# A nanobody against the helix and strand face of an acylphosphatase

The starting design was a nanobody (VHH) that sat across a helix and the neighbouring strands of an acylphosphatase from Planctomycetota. All structures and binding effects described here were predicted by computation, and none was measured in an experiment.

Target sequence: MERRRVLYAGRVQGVGFRYTAERLAGAYPISGYVKNLADGRVELEAQGMGSDLDAFVDRLGLEMGGKIASATRSDLPVREGESGFEIRY

Starting nanobody: QLQLVESGGGLVQAGGSLRLSCTASGFALRYGWFRQGPGKEREFVASILVLINYKYYADSVKGRFTISRDNAKNTLYLQMNSLKSEDTAVYYCAAKELPRPVRATDPEAYDYWGKGTRVTVSS

The predicted pose of the binder on its target:
Amino acid sequence: MERRRVLYAGRVQGVGFRYTAERLAGAYPISGYVKNLADGRVELEAQGMGSDLDAFVDRLGLEMGGKIASATRSDLPVREGESGFEIRY
Amino acid sequence: QLQLVESGGGLVQAGGSLRLSCTASGFALRYGWFRQGPGKEREFVASILVLINYKYYADSVKGRFTISRDNAKNTLYLQMNSLKSEDTAVYYCAAKELPRPVRATDPEAYDYWGKGTRVTVSS
Repeated sequence: MERRRVLYAGRVQGVGFRYTAERLAGAYPISGYVKNLADGRVELEAQGMGSDLDAFVDRLGLEMGGKIASATRSDLPVREGESGFEIRY
Repeated sequence: QLQLVESGGGLVQAGGSLRLSCTASGFALRYGWFRQGPGKEREFVASILVLINYKYYADSVKGRFTISRDNAKNTLYLQMNSLKSEDTAVYYCAAKELPRPVRATDPEAYDYWGKGTRVTVSS
């Protein structure tokens, strides 16, 4: 069980990124959120088994790669009691 | 069949630098560098999800090694700085074409492997 933050830069807002991330997250046993940032980036936090997190990030990269210029990962402490993956505003 | 050819290995003094290259014959979703030291298991060094420049490093090399890619040459690099004797190993380039629920740090996540290039760090 691990938690990651990924910051996506590029043409990532207003292009269905958050909706796509939420849809893809539903195929994996992961929890977290995706949110637009004021600086134009998208913040994604996801928690689950590392194998599921890697598959999710790979799949999102395949689907949205044409709009993503770069992505930066950092590791976070696991949050207890979190379920589901949601869009935050 | 994706083919991977590593080069750039050699003998280098501790504290020195070396750049490894890996030329790929086609597209891959994610590339990795792994290494195997004397009497040790093959271990993860770094990976890159190439479409979005998403990089990840083993703690032992973070800050000293940099993975990168030249898309025009279809070539993956590992820049190794501040080399230590424990970095002595055969270094392998690896690639996978599709997402799978296997950790990117696990050699089993990768379908294609180069033959390796030897790096020796002397004191």

Residues are numbered sequentially along each chain, not by an antibody scheme. On the target's helix, D58 formed salt bridges with binder R30 and K96, while L62 lay against binder L29, L51 and P99. Binder I52, Y54 and Y56 covered the strands around target A71 and R73. Near the start of the helix, binder R103 paired with target E2.

Each mutant was compared with its parent, the best design up to that point.

## The helix and its neighbouring strands

The first mutant combined L49->N and A104->S. Binder L49 had rested against target V57 and D58, and the backbone of binder A104 had hydrogen-bonded to target D54. The pair was predicted to be advantageous and became the parent. N49 now hydrogen-bonded to target D58, S104 added a side-chain bond to target D54, and binder Y54 gained one to target R4. Small hydrogen-bond donors probably suited these aspartates, though neither edit could be credited alone.

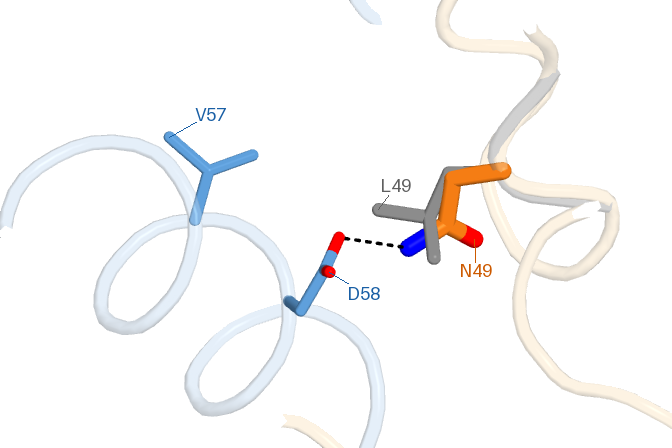
L49->N beside target V57 and D58, with the old side chain in gray, the new one in orange and target residues in blue. These views use one predicted model apiece and draw its polar contacts as dashes; the description keeps to bonds found in a majority of the models.

V102->A trimmed a binder valine that only grazed target S51 and D54. The edit was predicted to be tolerated, with no real change, and was not kept. Alanine grazed the same residues, and binder P101 settled against target A55. The valine's methyl groups apparently contributed little.

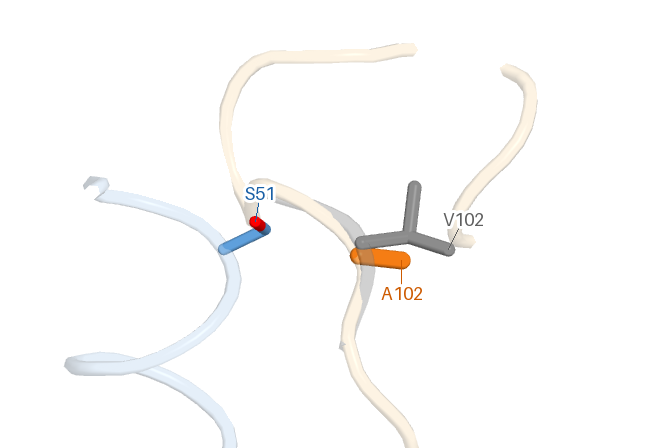
V102->A near target S51.

Binder I52 lay against target G61, I68 and A71 and shared a backbone-to-backbone hydrogen bond with A71. The edit I52->Y was expected to hurt badly. Tyrosine kept those neighbours, reached target Y8 and bonded to the backbone of target V57, but the bond to A71 disappeared. Accommodating the ring may have pulled the backbones out of alignment, a cost that the added contacts did not repay.

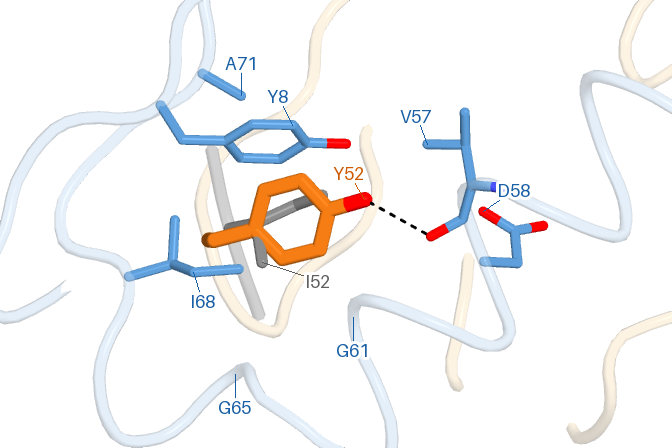
I52->Y among target Y8, V57, G61, I68 and A71.

R30->F and Y54->H came together. Binder R30 had paired with target D58, while Y54 had bonded to target R4 and covered V6, V57, A71 and R73. The result was a large predicted loss, and the mutant could not be placed reliably on the target. Losing the charge, shrinking the ring or both could have been responsible.

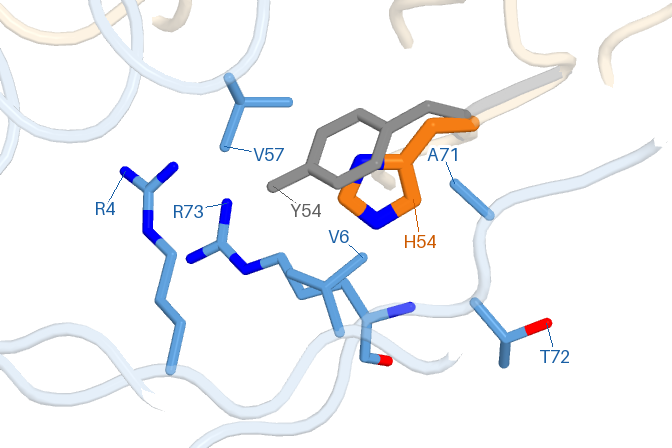
Y54->H laid onto the parent's pose, with target R4, V6, V57, A71 and R73.

S104->R replaced the binder serine that held target D54 through both backbone and side chain. It was predicted to be severely damaging. No dependable binding arrangement emerged, so the cause was uncertain. Arginine complements an aspartate in charge, but it may have been too long for a position whose backbone already touched the target.

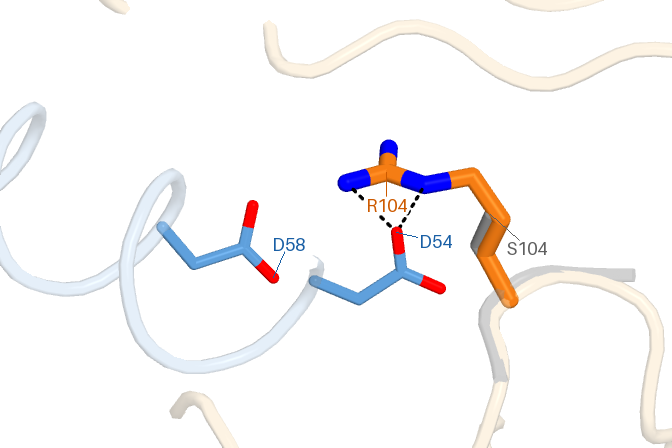
S104->R with target D54 and D58.

Y54->F removed the hydroxyl from the binder tyrosine that bonded to target R4 and lay over V6, V57, A71 and R73. A large predicted loss followed. Phenylalanine touched target A71, T72 and R73, but no longer R4, V6 or V57. Since the two side chains differ only by the hydroxyl, its hydrogen bond was probably important.

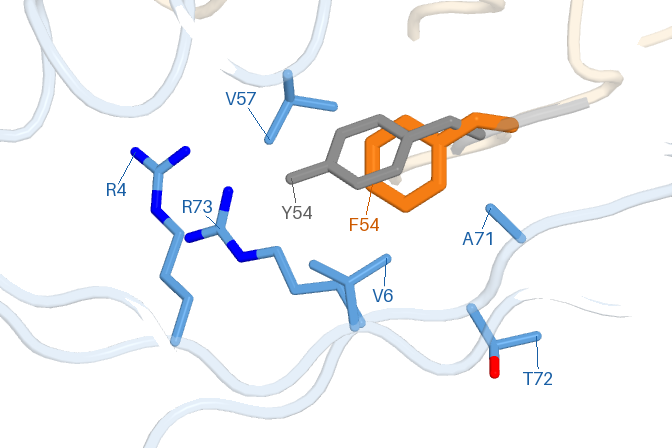
Y54->F with target R4, V6, V57, A71, T72 and R73.

## The long binder loop and the surroundings of target D58

E108->D shortened an acidic binder residue that had no lasting contact with the target. The edit was predicted to be neutral, and the parent stayed. Aspartate made no lasting contact either, as would be expected for a position outside the interface.

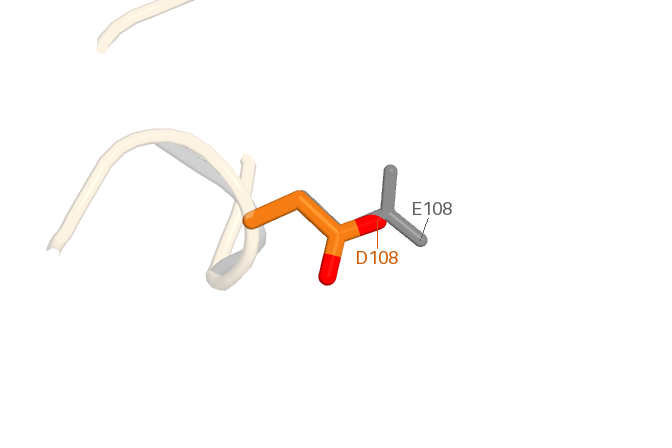
E108->D, with no target residue near enough to be drawn.

The next mutant carried P99->A and R103->I. Binder P99 had pressed against target D58, R59 and L62, and R103 had paired with target E2 while lying on G50 and S51. Together the edits were expected to hurt greatly, and the model gave no trustworthy placement. Proline restrains a loop and arginine supplied a charge pair, so either loss might have mattered.

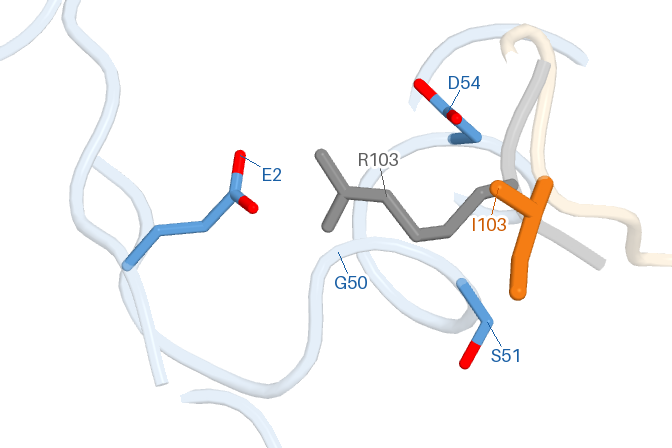
R103->I laid onto the parent's pose, with target E2, G50, S51 and D54.

N49->Y put an aromatic ring where the binder's asparagine had hydrogen-bonded to target D58. This was predicted to be highly damaging and left the binding geometry unresolved. Both leucine and asparagine had fitted here, which suggested that tyrosine was too bulky for the space against the helix.

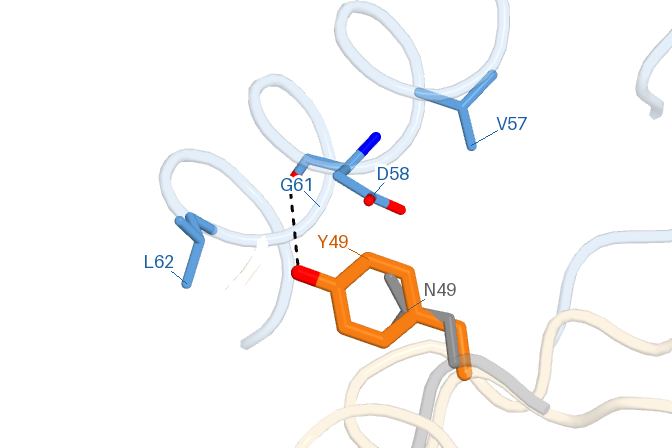
N49->Y facing target V57, D58, G61 and L62.

R103->N changed the binder arginine that formed a salt bridge with target E2 and lay along G50 and S51. It was a predicted loss. Asparagine touched only target G50, and binder P99 lost its contact with target R59. The position seemed to need arginine's reach, its positive charge or both.

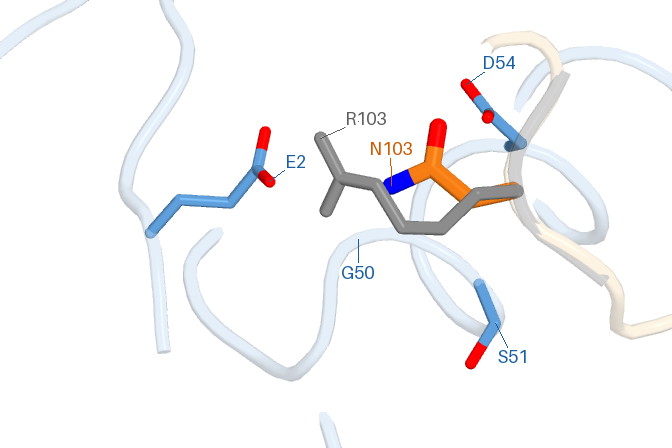
R103->N near target E2, G50, S51 and D54.

Binder L29 rested on target D58 and L62, and L29->R gave it a long, charged side chain. The predicted loss was large, with no reliable complex to inspect. One plausible reading was that target L62 needed a nonpolar neighbour more than D58 needed another positive one.

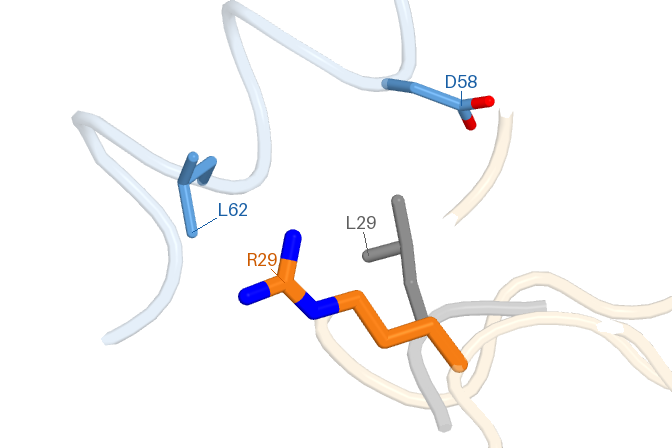
L29->R beside target D58 and L62.

K96->R kept the charge of the binder lysine that formed a salt bridge with target D58. The edit was expected to help, and it joined N49 and S104 in the new parent. Yet R96 held no steady contact with the target in this mutant's model, so the contacts did not explain the gain.

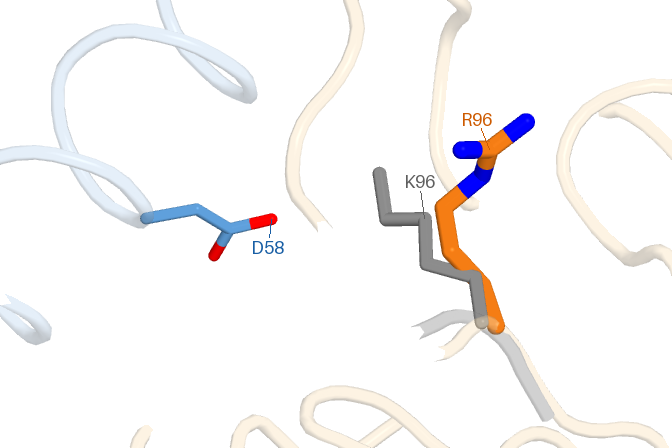
K96->R with target D58.

## The rim of the interface and the strand patch

I52->G and S104->H altered separate parts of the binder. I52 had nestled among target G61, I68 and A71, pairing backbones with A71, and S104 had bonded to target D54. The combination was predicted to be very damaging, and no convincing placement was found. Glycine removes packing and loosens a backbone, while histidine might have crowded the aspartate, but their effects could not be separated.

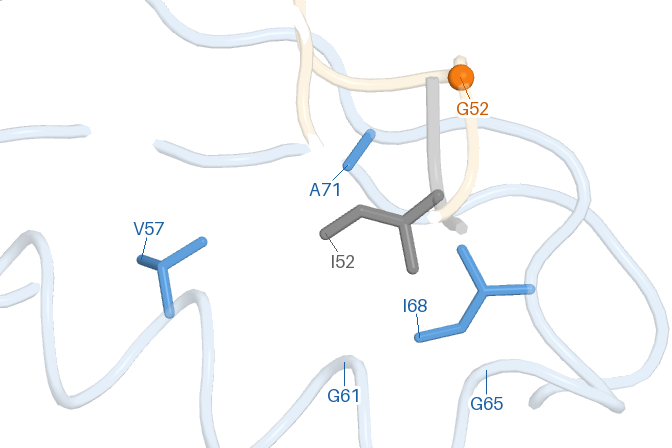
I52->G laid onto the parent's pose, with target V57, G61, G65, I68 and A71.

R100->L replaced a binder arginine that only brushed target S51 and A55. It brought a large predicted loss. Leucine found no stable partner, and binder P99 slipped away from target R59. These small changes hardly explained the size of the effect. The arginine may have supported the loop's shape or offered longer-range attraction to the acidic helix.

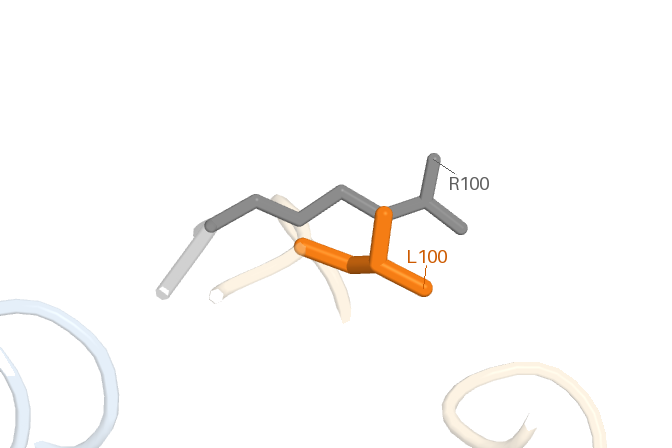
R100->L, with no target residue close enough to be shown.

Its neighbour, binder P101, lightly touched target S51, D52 and A55. P101->R was predicted to be advantageous and was carried into the parent. The arginine formed a salt bridge with target D52, lay against Y28 and hydrogen-bonded to the backbone of A27. Its length and charged tip probably let it use a part of the rim that proline could not engage.

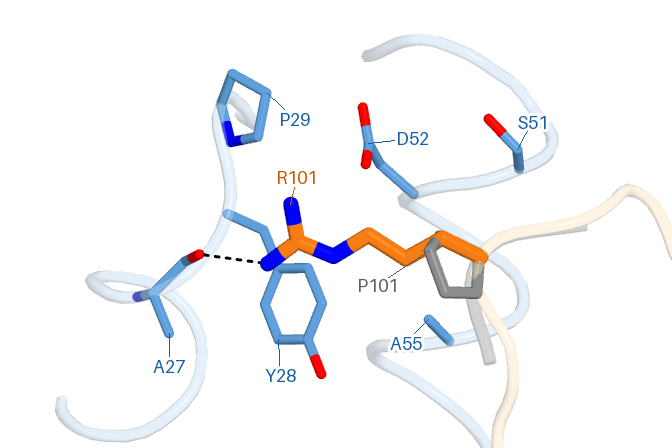
P101->R among target A27, Y28, S51, D52 and A55.

Y54->V put a short, branched side chain in place of the binder tyrosine that bonded to target R4 and spanned V6, V57, A71 and R73. This was expected to hurt severely. Valine reached only target A71. Binder I52 also lost contact with target G61, as did binder N53 with target S70, suggesting that the tyrosine helped to seat this whole stretch.

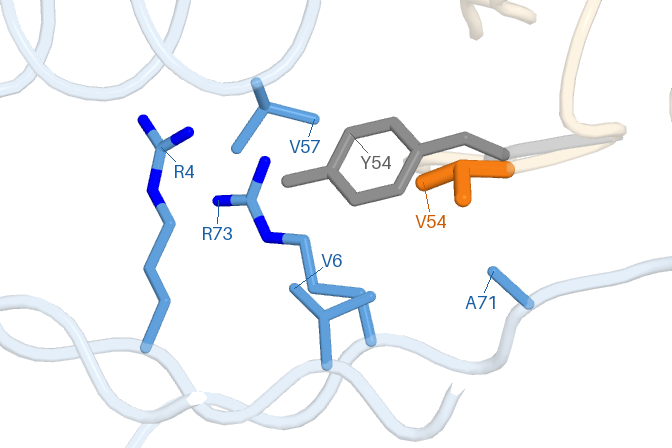
Y54->V with target R4, V6, V57, A71 and R73.

Y56->T was paired with V102->H. Binder Y56 had leaned on target R73, and V102 had skimmed target S51 and D54. The mutant was predicted to be damaging. Threonine hydrogen-bonded to R73 instead of packing against it, while histidine remained as peripheral as valine. An aromatic face may have served the target's arginine better than an exposed hydrogen bond, although a cost from the histidine could not be excluded.

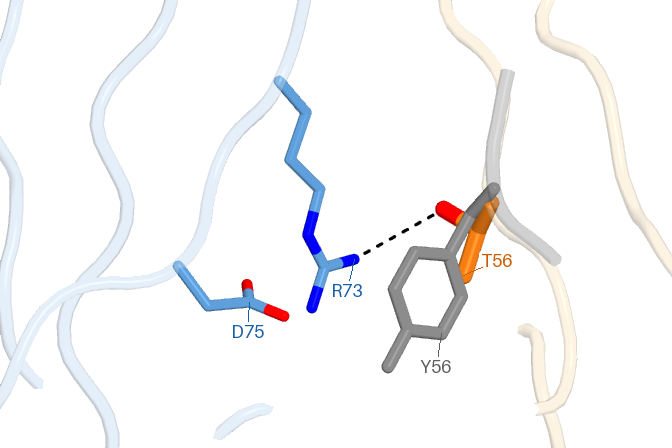
Y56->T near target R73 and D75.

Y54->F was then made in the parent that carried R96 and R101, where the binder tyrosine still bonded to target R4 and covered V6, V57, A71 and R73. Again the predicted loss was large. This time phenylalanine kept the packing and added target T72, but the bond to R4 was gone. Binder I52 also lost its packing against target A71, and binder R103 lay near the like charge of target R4. The missing bond was common to both phenylalanine mutants, strengthening the inference that the hydroxyl mattered.

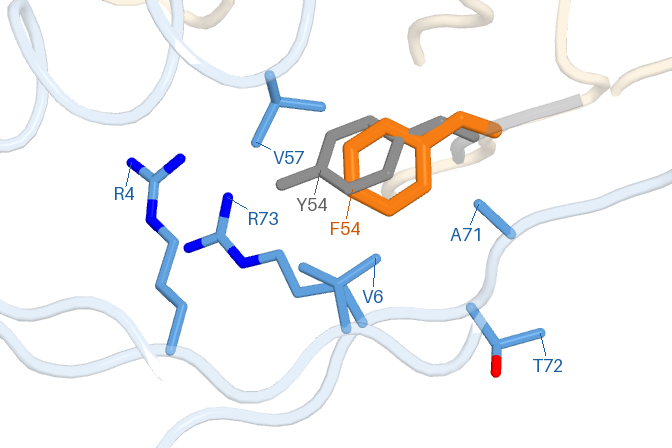
Y54->F among target R4, V6, V57, A71, T72 and R73.

## The interface as a whole

The best design carried L49->N, K96->R, P101->R and A104->S, which together gave a large predicted gain over the start. Its interface was modelled with confidence, and in this complex binder R96 did form a salt bridge with target D58.

Final nanobody: QLQLVESGGGLVQAGGSLRLSCTASGFALRYGWFRQGPGKEREFVASINVLINYKYYADSVKGRFTISRDNAKNTLYLQMNSLKSEDTAVYYCAARELPRRVRSTDPEAYDYWGKGTRVTVSS

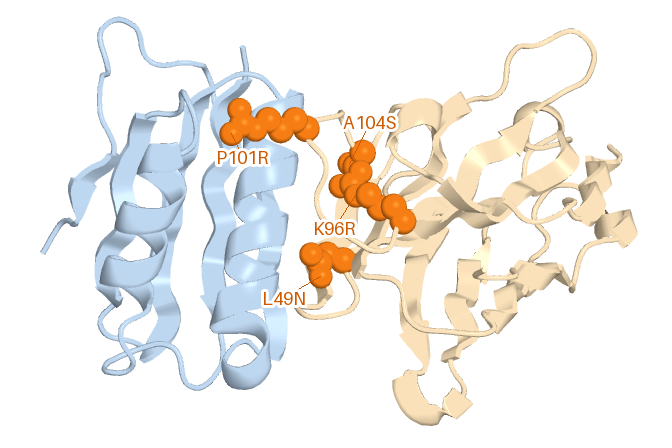
The final complex, with the target in pale blue, the binder in pale orange and side chains that differ from the start as orange spheres.

The predictions favored a binder that met the target's acidic residues with positive charges and compact hydrogen-bond donors. Binder R30, N49 and R96 surrounded target D58, and binder S104 held target D54. At the rim, long arginines at binder positions 101 and 103 reached target D52 and E2, respectively.

Beside that polar network, the favored design kept binder L29, L51 and P99 as nonpolar cover for target L62. On the strands, the predictions favored isoleucine at binder position 52, with its backbone bond to target A71 intact, and tyrosine at 54, supplying both a ring and a hydroxyl. They probably also favored an aromatic residue at binder position 56.

The binder edits to avoid, by these predictions, were bulky residues at 49, 52 or 104, a positive charge at 29, and the loss of Y54 or R103. Modest edits at 102 and 108 were tolerated, but light contact did not guarantee freedom: binder R100 scarcely met the target and was still strongly preferred to leucine.